Side-chain swaps in a nanobody against a LytTR-type domain

The target was an HTH LytTR-type domain-containing protein from Prevotellaceae, possibly just one domain of it: MDKKYILLSNSNTLIKIPIECLVCIMSDGSYSIVSLIDRTTYTFSFNLHSFEIFLESQLGLESQKFIRVGKSLIVNSEYIFSIDIQKQEIVLSDHEMRIKLHQKASKEALKELKSIIEESINKKRIKI

The binder was a nanobody, which started as: EVQLVESGGGLVQAGGSLRLSCVASGITKHLKSAAWYRQPPGNERDWVATIFGDTTVPADSVKGRFTVSRDNAKNTLYLQMNSLEPEDTATYYCWDNNRRIWGQGTLVTVSS

Here is the predicted structure of the unmutated complex.
Amino acid sequence: MDKKYILLSNSNTLIKIPIECLVCIMSDGSYSIVSLIDRTTYTFSFNLHSFEIFLESQLGLESQKFIRVGKSLIVNSEYIFSIDIQKQEIVLSDHEMRIKLHQKASKEALKELKSIIEESINKKRIKI
Amino acid sequence: EVQLVESGGGLVQAGGSLRLSCVASGITKHLKSAAWYRQPPGNERDWVATIFGDTTVPADSVKGRFTVSRDNAKNTLYLQMNSLEPEDTATYYCWDNNRRIWGQGTLVTVSS
Repeated sequence: MDKKYILLSNSNTLIKIPIECLVCIMSDGSYSIVSLIDRTTYTFSFNLHSFEIFLESQLGLESQKFIRVGKSLIVNSEYIFSIDIQKQEIVLSDHEMRIKLHQKASKEALKELKSIIEESINKKRIKI
Repeated sequence: EVQLVESGGGLVQAGGSLRLSCVASGITKHLKSAAWYRQPPGNERDWVATIFGDTTVPADSVKGRFTVSRDNAKNTLYLQMNSLEPEDTATYYCWDNNRRIWGQGTLVTVSS
């Protein structure tokens, strides 16, 4: 009960991923590339929309920590280290700074993501 | 400003049906990626069903009984609930995944 997992499969692979190990999912057109905290990657033929449904159907409410960023990226919000709109860059890192992943996204997508994160923080602070 | 307002909840006998509505206001684009969740009394909010475009996916617990649909002209998401059971008693919430907002919920009570 302490951990939630997602099951992913393709014709050759079945993996069971603890959600805390899942850092981001990136699309390169027809494929989705899943990146884990140990820098392992897995490639699936699902598009990101199908992946979002997969997350919601398997994780329910817990899926909301995974945020769609533009057309090509889903990030685990717990790994967001920095957002730089002008550089069109998001940096994902664990709390121990053992991993740093740099991903590109449009300025509009990053503005939206930054707003989502700021709203979450503001609601918590207002309720002091 | 975007708001979601659920309606259609109420008291219904076991075996009955209800249709819930979720009207989105203040948006310029349709509810493209959206879902229904429910929160039974004293429990956590659980996923019920998702719609994206023409694809719908229900949770196993409601498969065959609940149907999600959308009317883009009215910016409205529907949940048709059939063969209701007392275990379906909950507050039902609409979720817009693109804008990441919740509605305020509508209470459904199913009596035996």

Numbering runs sequentially along each chain, without any antibody scheme. The target site was mostly helical, comprising H49, E52, I53, E56, S57, L61, S63, Q64, K65 and I116, plus F66 and I67 on a strand and G60 in a loop. The nanobody met it with CDR2, CDR3 and the framework residues Y37, W47 and W102.

All structures and binding outcomes here were computed, and none was measured. Each round made one swap in the template, meaning the best design so far, and was judged against it.

Round 1 swapped V to I at position 57, in CDR2, where the valine packed against target I53. The predicted verdict was an impaired binder. The variant had no reliable docking pose, so why one extra carbon hurt was unclear, though the spot may have been short of room.

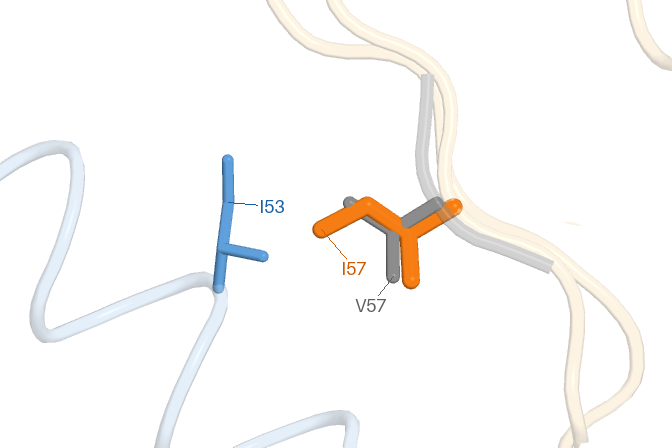
V to I at position 57 near target I53, with the old side chain gray, the new one orange and target residues blue. Each close-up shows one of several predicted models, with close polar atoms joined by dashes; the discussion ignores those that don't recur across predictions.

Round 2 swapped R to F at position 100, in CDR3. The arginine hydrogen-bonded to the backbone of target Q64 and lay against target Q64, I67 and I116. Calculations indicated that the swap strongly disfavored complex formation, and they settled on no clear pose. Phenylalanine is greasy enough for isoleucine neighbors, but its ring cannot donate that hydrogen bond.

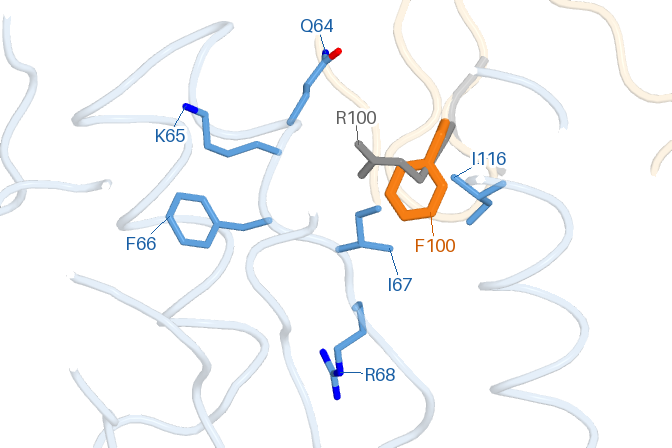
R to F at position 100, overlaid on the template's pose, with target Q64, K65, F66, I67, R68 and I116.

Round 3 replaced the same arginine and its hold on target Q64 with R to P at position 100. The variant was predicted to lose much of its affinity and could not be placed with confidence. Proline lacks both the reach and the donor groups, and it may also have distorted the loop.

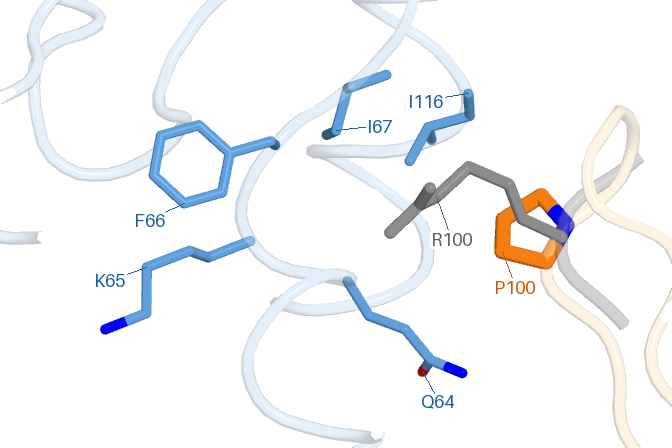
R to P at position 100, overlaid on the template's pose, with target Q64 through I67 and I116.

Round 4 swapped T to R at position 50, in CDR2, where the threonine hydrogen-bonded to target E56. The computed verdict was a weaker binder. The arginine did pack against E56 and form a salt bridge with it, so the contacts did not explain the drop. Perhaps pairing the charges could not repay the cost of fitting a long side chain here.

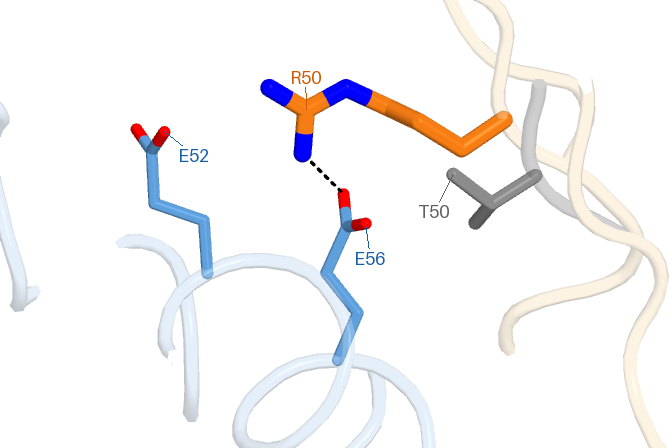
T to R at position 50, with target E52 and E56.

Round 5 swapped R to Q at position 100, the residue spanning target Q64, I67 and I116. Modelling indicated that this heavily disfavored the complex, and no dependable pose emerged. Glutamine can donate hydrogen bonds but is shorter and neutral, suggesting that arginine's length or charge mattered too.

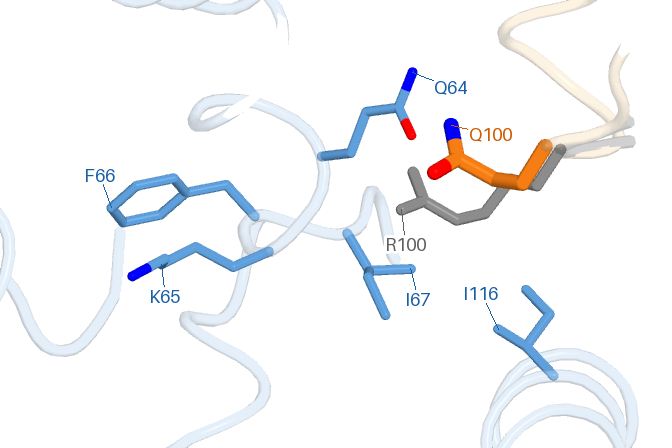
R to Q at position 100, overlaid on the template's pose, with target Q64 through I67 and I116.

Round 6 swapped S to Y at position 33, in CDR1, where the serine made no lasting contact with the target. The variant gained predicted affinity and became the template. The tyrosine packed against target E52 and E56 and hydrogen-bonded to E56. Nearby, binder F52 picked up target E52 and I53, and binder T55 reached target I53. The ring probably bridged a gap to the helix, covering the glutamates' carbon stems while offering a hydroxyl to a charged tip.

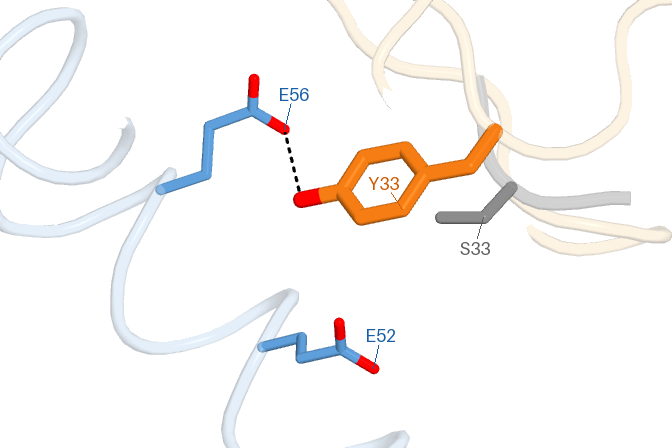
S to Y at position 33, with target E52 and E56.

Round 7 swapped G to Y at position 53, a CDR2 residue with no stable target contact. The prediction was an impaired binder. The tyrosine found no partner either. Although binder Y37 gained packing on target E56, binder Y33 lost its hydrogen bond to E56, and binder T50 and F52 lost packing on target E56 and E52, respectively. The glycine may have allowed a loop shape that positioned its neighbors.

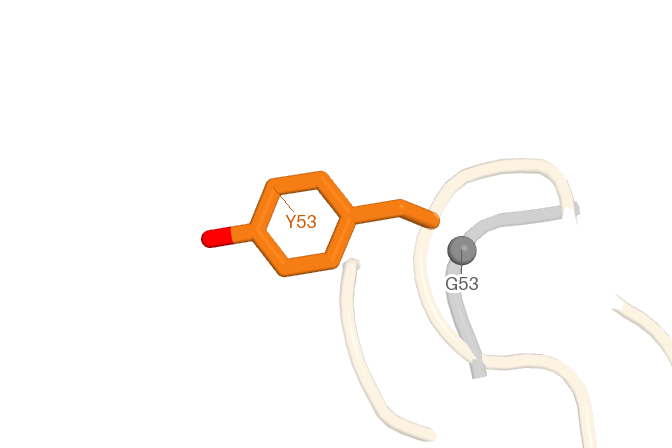
G to Y at position 53, with no target residue close enough to be drawn.

Round 8 swapped Y to D at position 33, removing the ring that rested on target E52 and E56. Calculations indicated that this disfavored binding. The aspartate made no persistent contact, and binder R100 slipped off target I67, though binder Y37 gained packing on E56. A short acid was probably a poor match for two glutamates.

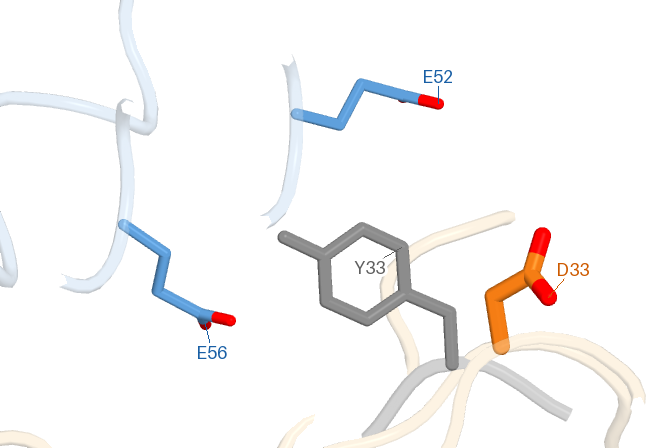
Y to D at position 33, with target E52 and E56.

Round 9 swapped Y to I at position 33, again replacing the partner of target E52 and E56. Predicted affinity fell sharply, and the pose became uncertain. Hydrophobic bulk alone apparently could not stand in for tyrosine's reach and hydroxyl.

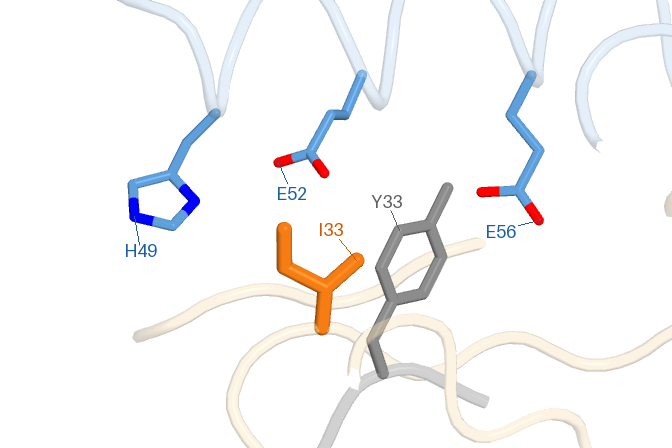
Y to I at position 33, with target H49, E52 and E56.

Round 10 swapped T to N at position 50, where the threonine now both hydrogen-bonded to target E56 and packed against it. The computed verdict was a badly impaired binder, with no trustworthy pose. Asparagine can form similar hydrogen bonds, so the loss of threonine's small nonpolar surface was one possible cause.

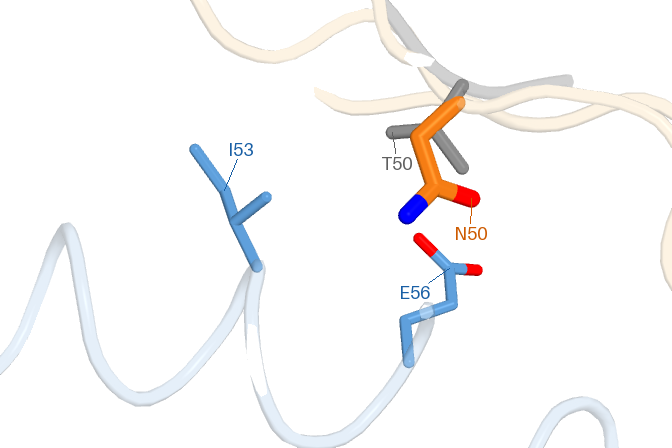
T to N at position 50, overlaid on the template's pose, with target I53 and E56.

Round 11 exchanged that same threonine beside target E56, with T to Y at position 50. Modelling indicated that the swap strongly disfavored the complex and left its arrangement unresolved. The ring may have been too large for a spot next to a glutamate already engaged by binder Y33 and Y37.

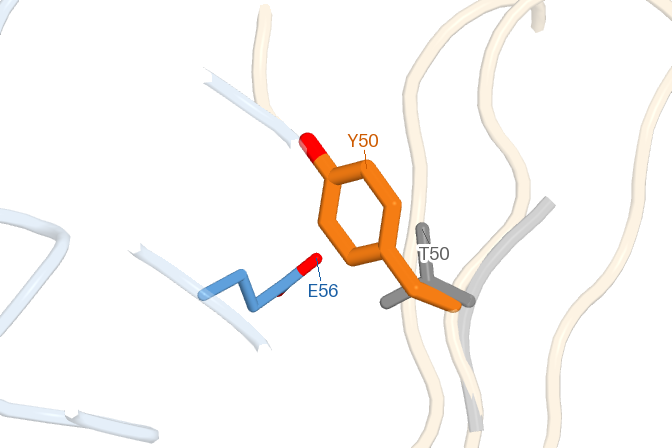
T to Y at position 50, overlaid on the template's pose, with target E56.

Round 12 swapped W to L at position 95, in CDR3, where the tryptophan lay against target Q64. The variant lost predicted affinity. Leucine only grazed Q64. Binder Y37 gained a hydrogen bond to the backbone of target G60, but binder Y33 lost its bond to target E56, and binder F52 and T55 came away from target E52 and I53. The broad ring may have helped seat the whole nanobody.

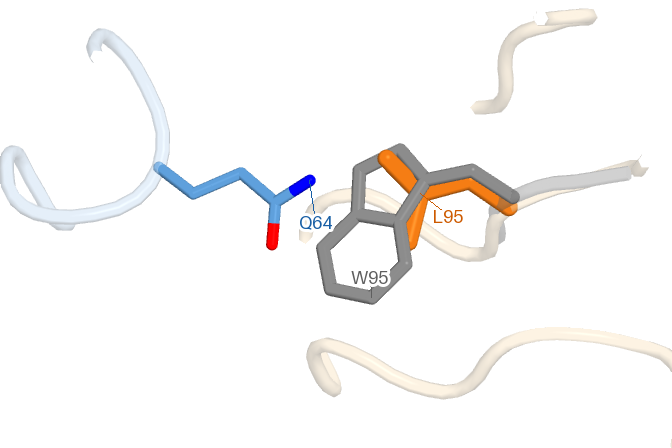
W to L at position 95, with target Q64.

Round 13 swapped T to N at position 55, in CDR2, where the threonine touched target I53. The predicted verdict was a poorer binder. The asparagine kept no regular contact, binder F52 lost its packing on target E52 and I53, and binder R100 lost target I67. Threonine's methyl group likely suited the isoleucine better than an amide did.

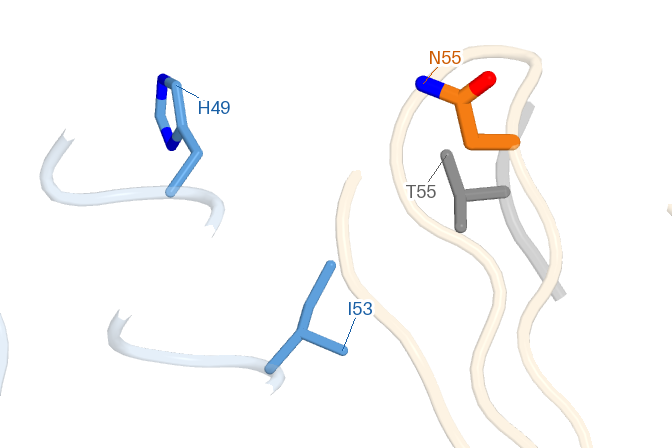
T to N at position 55, with target H49 and I53.

Round 14 swapped Y to V at position 33, giving up the packing on target E52 and E56 and the hydrogen bond to E56. Calculations indicated that this greatly disfavored binding, and they produced no convincing pose. Like serine, aspartate and isoleucine, valine was probably too short to do tyrosine's job.

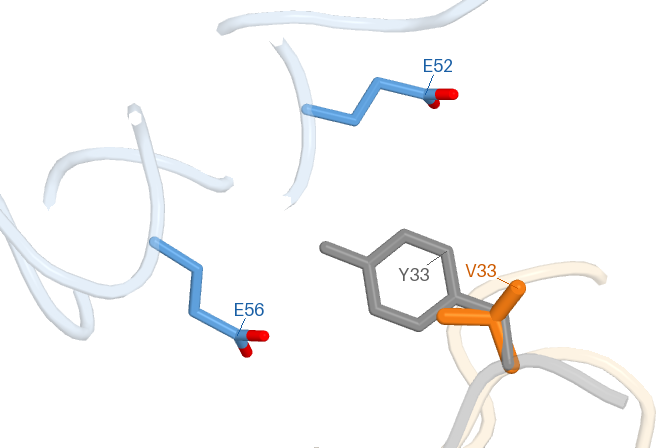
Y to V at position 33, overlaid on the template's pose, with target E52 and E56.

Round 15 swapped R to I at position 100, where the arginine bonded to the backbone of target Q64 and packed on target I67 and I116. The variant was predicted to lose a great deal of affinity, and its placement was uncertain. Like the other replacements here, isoleucine lacked the combination of a long stem and a charged, hydrogen-donating tip.

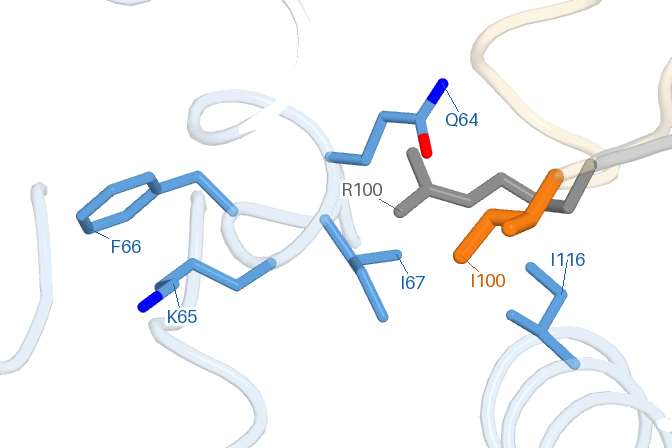
R to I at position 100, with target Q64 through I67 and I116.

Round 16 swapped F to H at position 52, in CDR2, where the phenylalanine packed against target H49, E52 and I53. The computed verdict was a much improved binder, which became the template. The histidine still packed on H49 and I53, and it added a hydrogen bond to E52 and a backbone hydrogen bond with H49. It probably suited this partly polar patch by keeping a flat ring while supplying nitrogens that can bond.

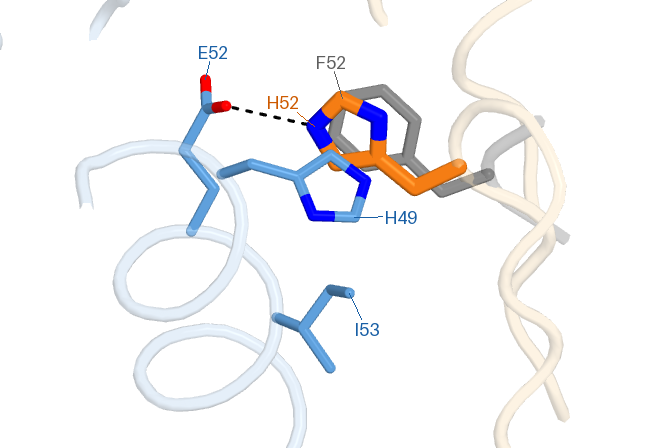
F to H at position 52, with target H49, E52 and I53.

Round 17 repeated T to N at position 50, now with binder H52 present and the threonine still bonding to and packing on target E56. Modelling indicated that the swap disfavored the complex. This time the pose held, asparagine made both kinds of contact with E56, and binder Y33 and Y37 gained packing there. The contacts did not account for the loss, but the milder penalty suggested that H52 made the interface more forgiving.

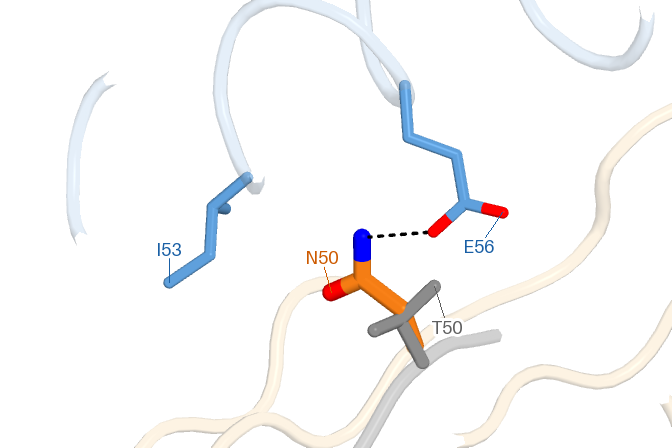
T to N at position 50, with target I53 and E56.

Round 18 swapped T to L at position 50, removing the threonine's hydrogen bond to target E56. The variant gained predicted affinity and became the template. Leucine packed on both target I53 and E56, while binder V57 lost contact with I53. Binder Y33 and Y37 gained packing on E56, and binder H52 added a hydrogen bond to target H49. With the tyrosines already bonding to E56, this position seemed to favor medium-sized nonpolar filling, which would fit the results for arginine, asparagine and tyrosine.

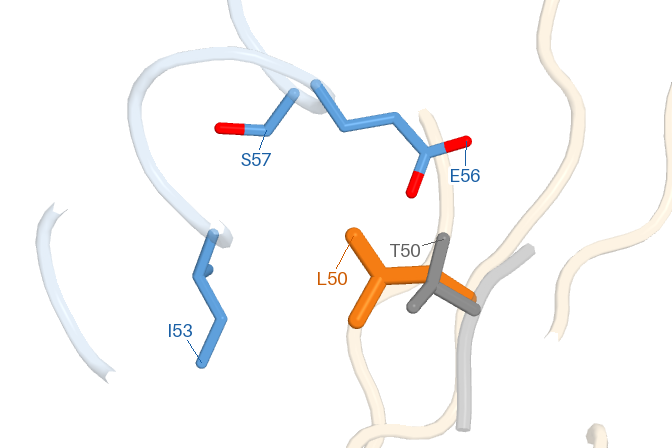
T to L at position 50, with target I53, E56 and S57.

Round 19 swapped H to A at position 52, where the histidine packed on target H49, E52 and I53 and hydrogen-bonded to H49 and E52. The prediction was a severely impaired binder with no well-defined pose. A methyl group presumably could replace neither the ring's packing nor its polar bonds.

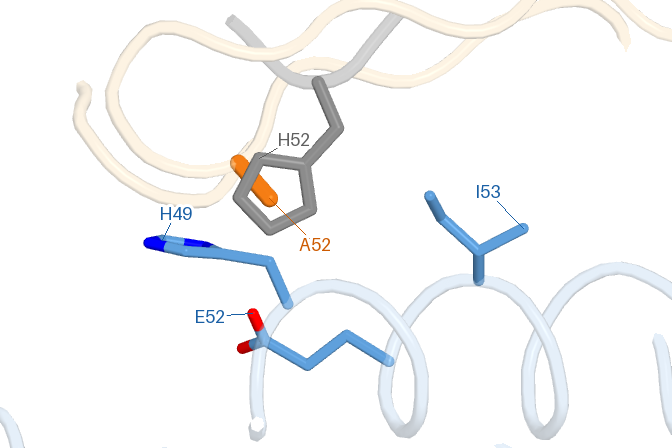
H to A at position 52, with target H49, E52 and I53.

The best design overall came from round 18 and carried S to Y at position 33, T to L at position 50 and F to H at position 52. It was predicted to bind far better than the start, with a confidently modelled interface.

Its sequence was: EVQLVESGGGLVQAGGSLRLSCVASGITKHLKYAAWYRQPPGNERDWVALIHGDTTVPADSVKGRFTVSRDNAKNTLYLQMNSLEPEDTATYYCWDNNRRIWGQGTLVTVSS

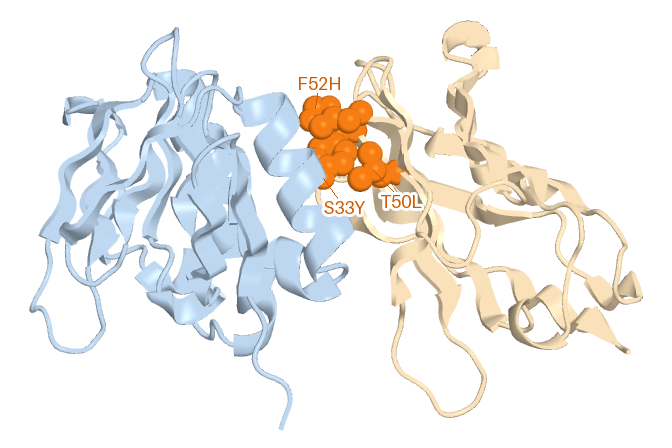
The final complex, with the target pale blue, the binder pale orange and the side chains that differ from the start shown as orange spheres.

Along the target helix bearing H49, E52, I53 and E56, the predictions favored side chains that both pack and hydrogen-bond. That meant tyrosine at binder position 33, across the two glutamates, and histidine at 52, against H49, E52 and I53. Target I53 drew nonpolar contact from leucine at 50 and threonine at 55. Toward target Q64 and I116, the predictions favored a long, charged donor, arginine at 100, with tryptophan at 95 also covering Q64. Binder Y37, W47 and W102 covered target E56, S57, G60 and L61 between them, but were never varied.

The predictions argued against shorter side chains at binder positions 33 and 95, alanine at 52, asparagine at 50 or 55, arginine or tyrosine at 50, and every replacement tried for R100. Enlarging binder G53 or V57 also scored worse. Even on this acidic helix, an added salt bridge was no guarantee of a predicted gain, and the favored swaps were those that appeared to match the shape of the surface as well as its chemistry.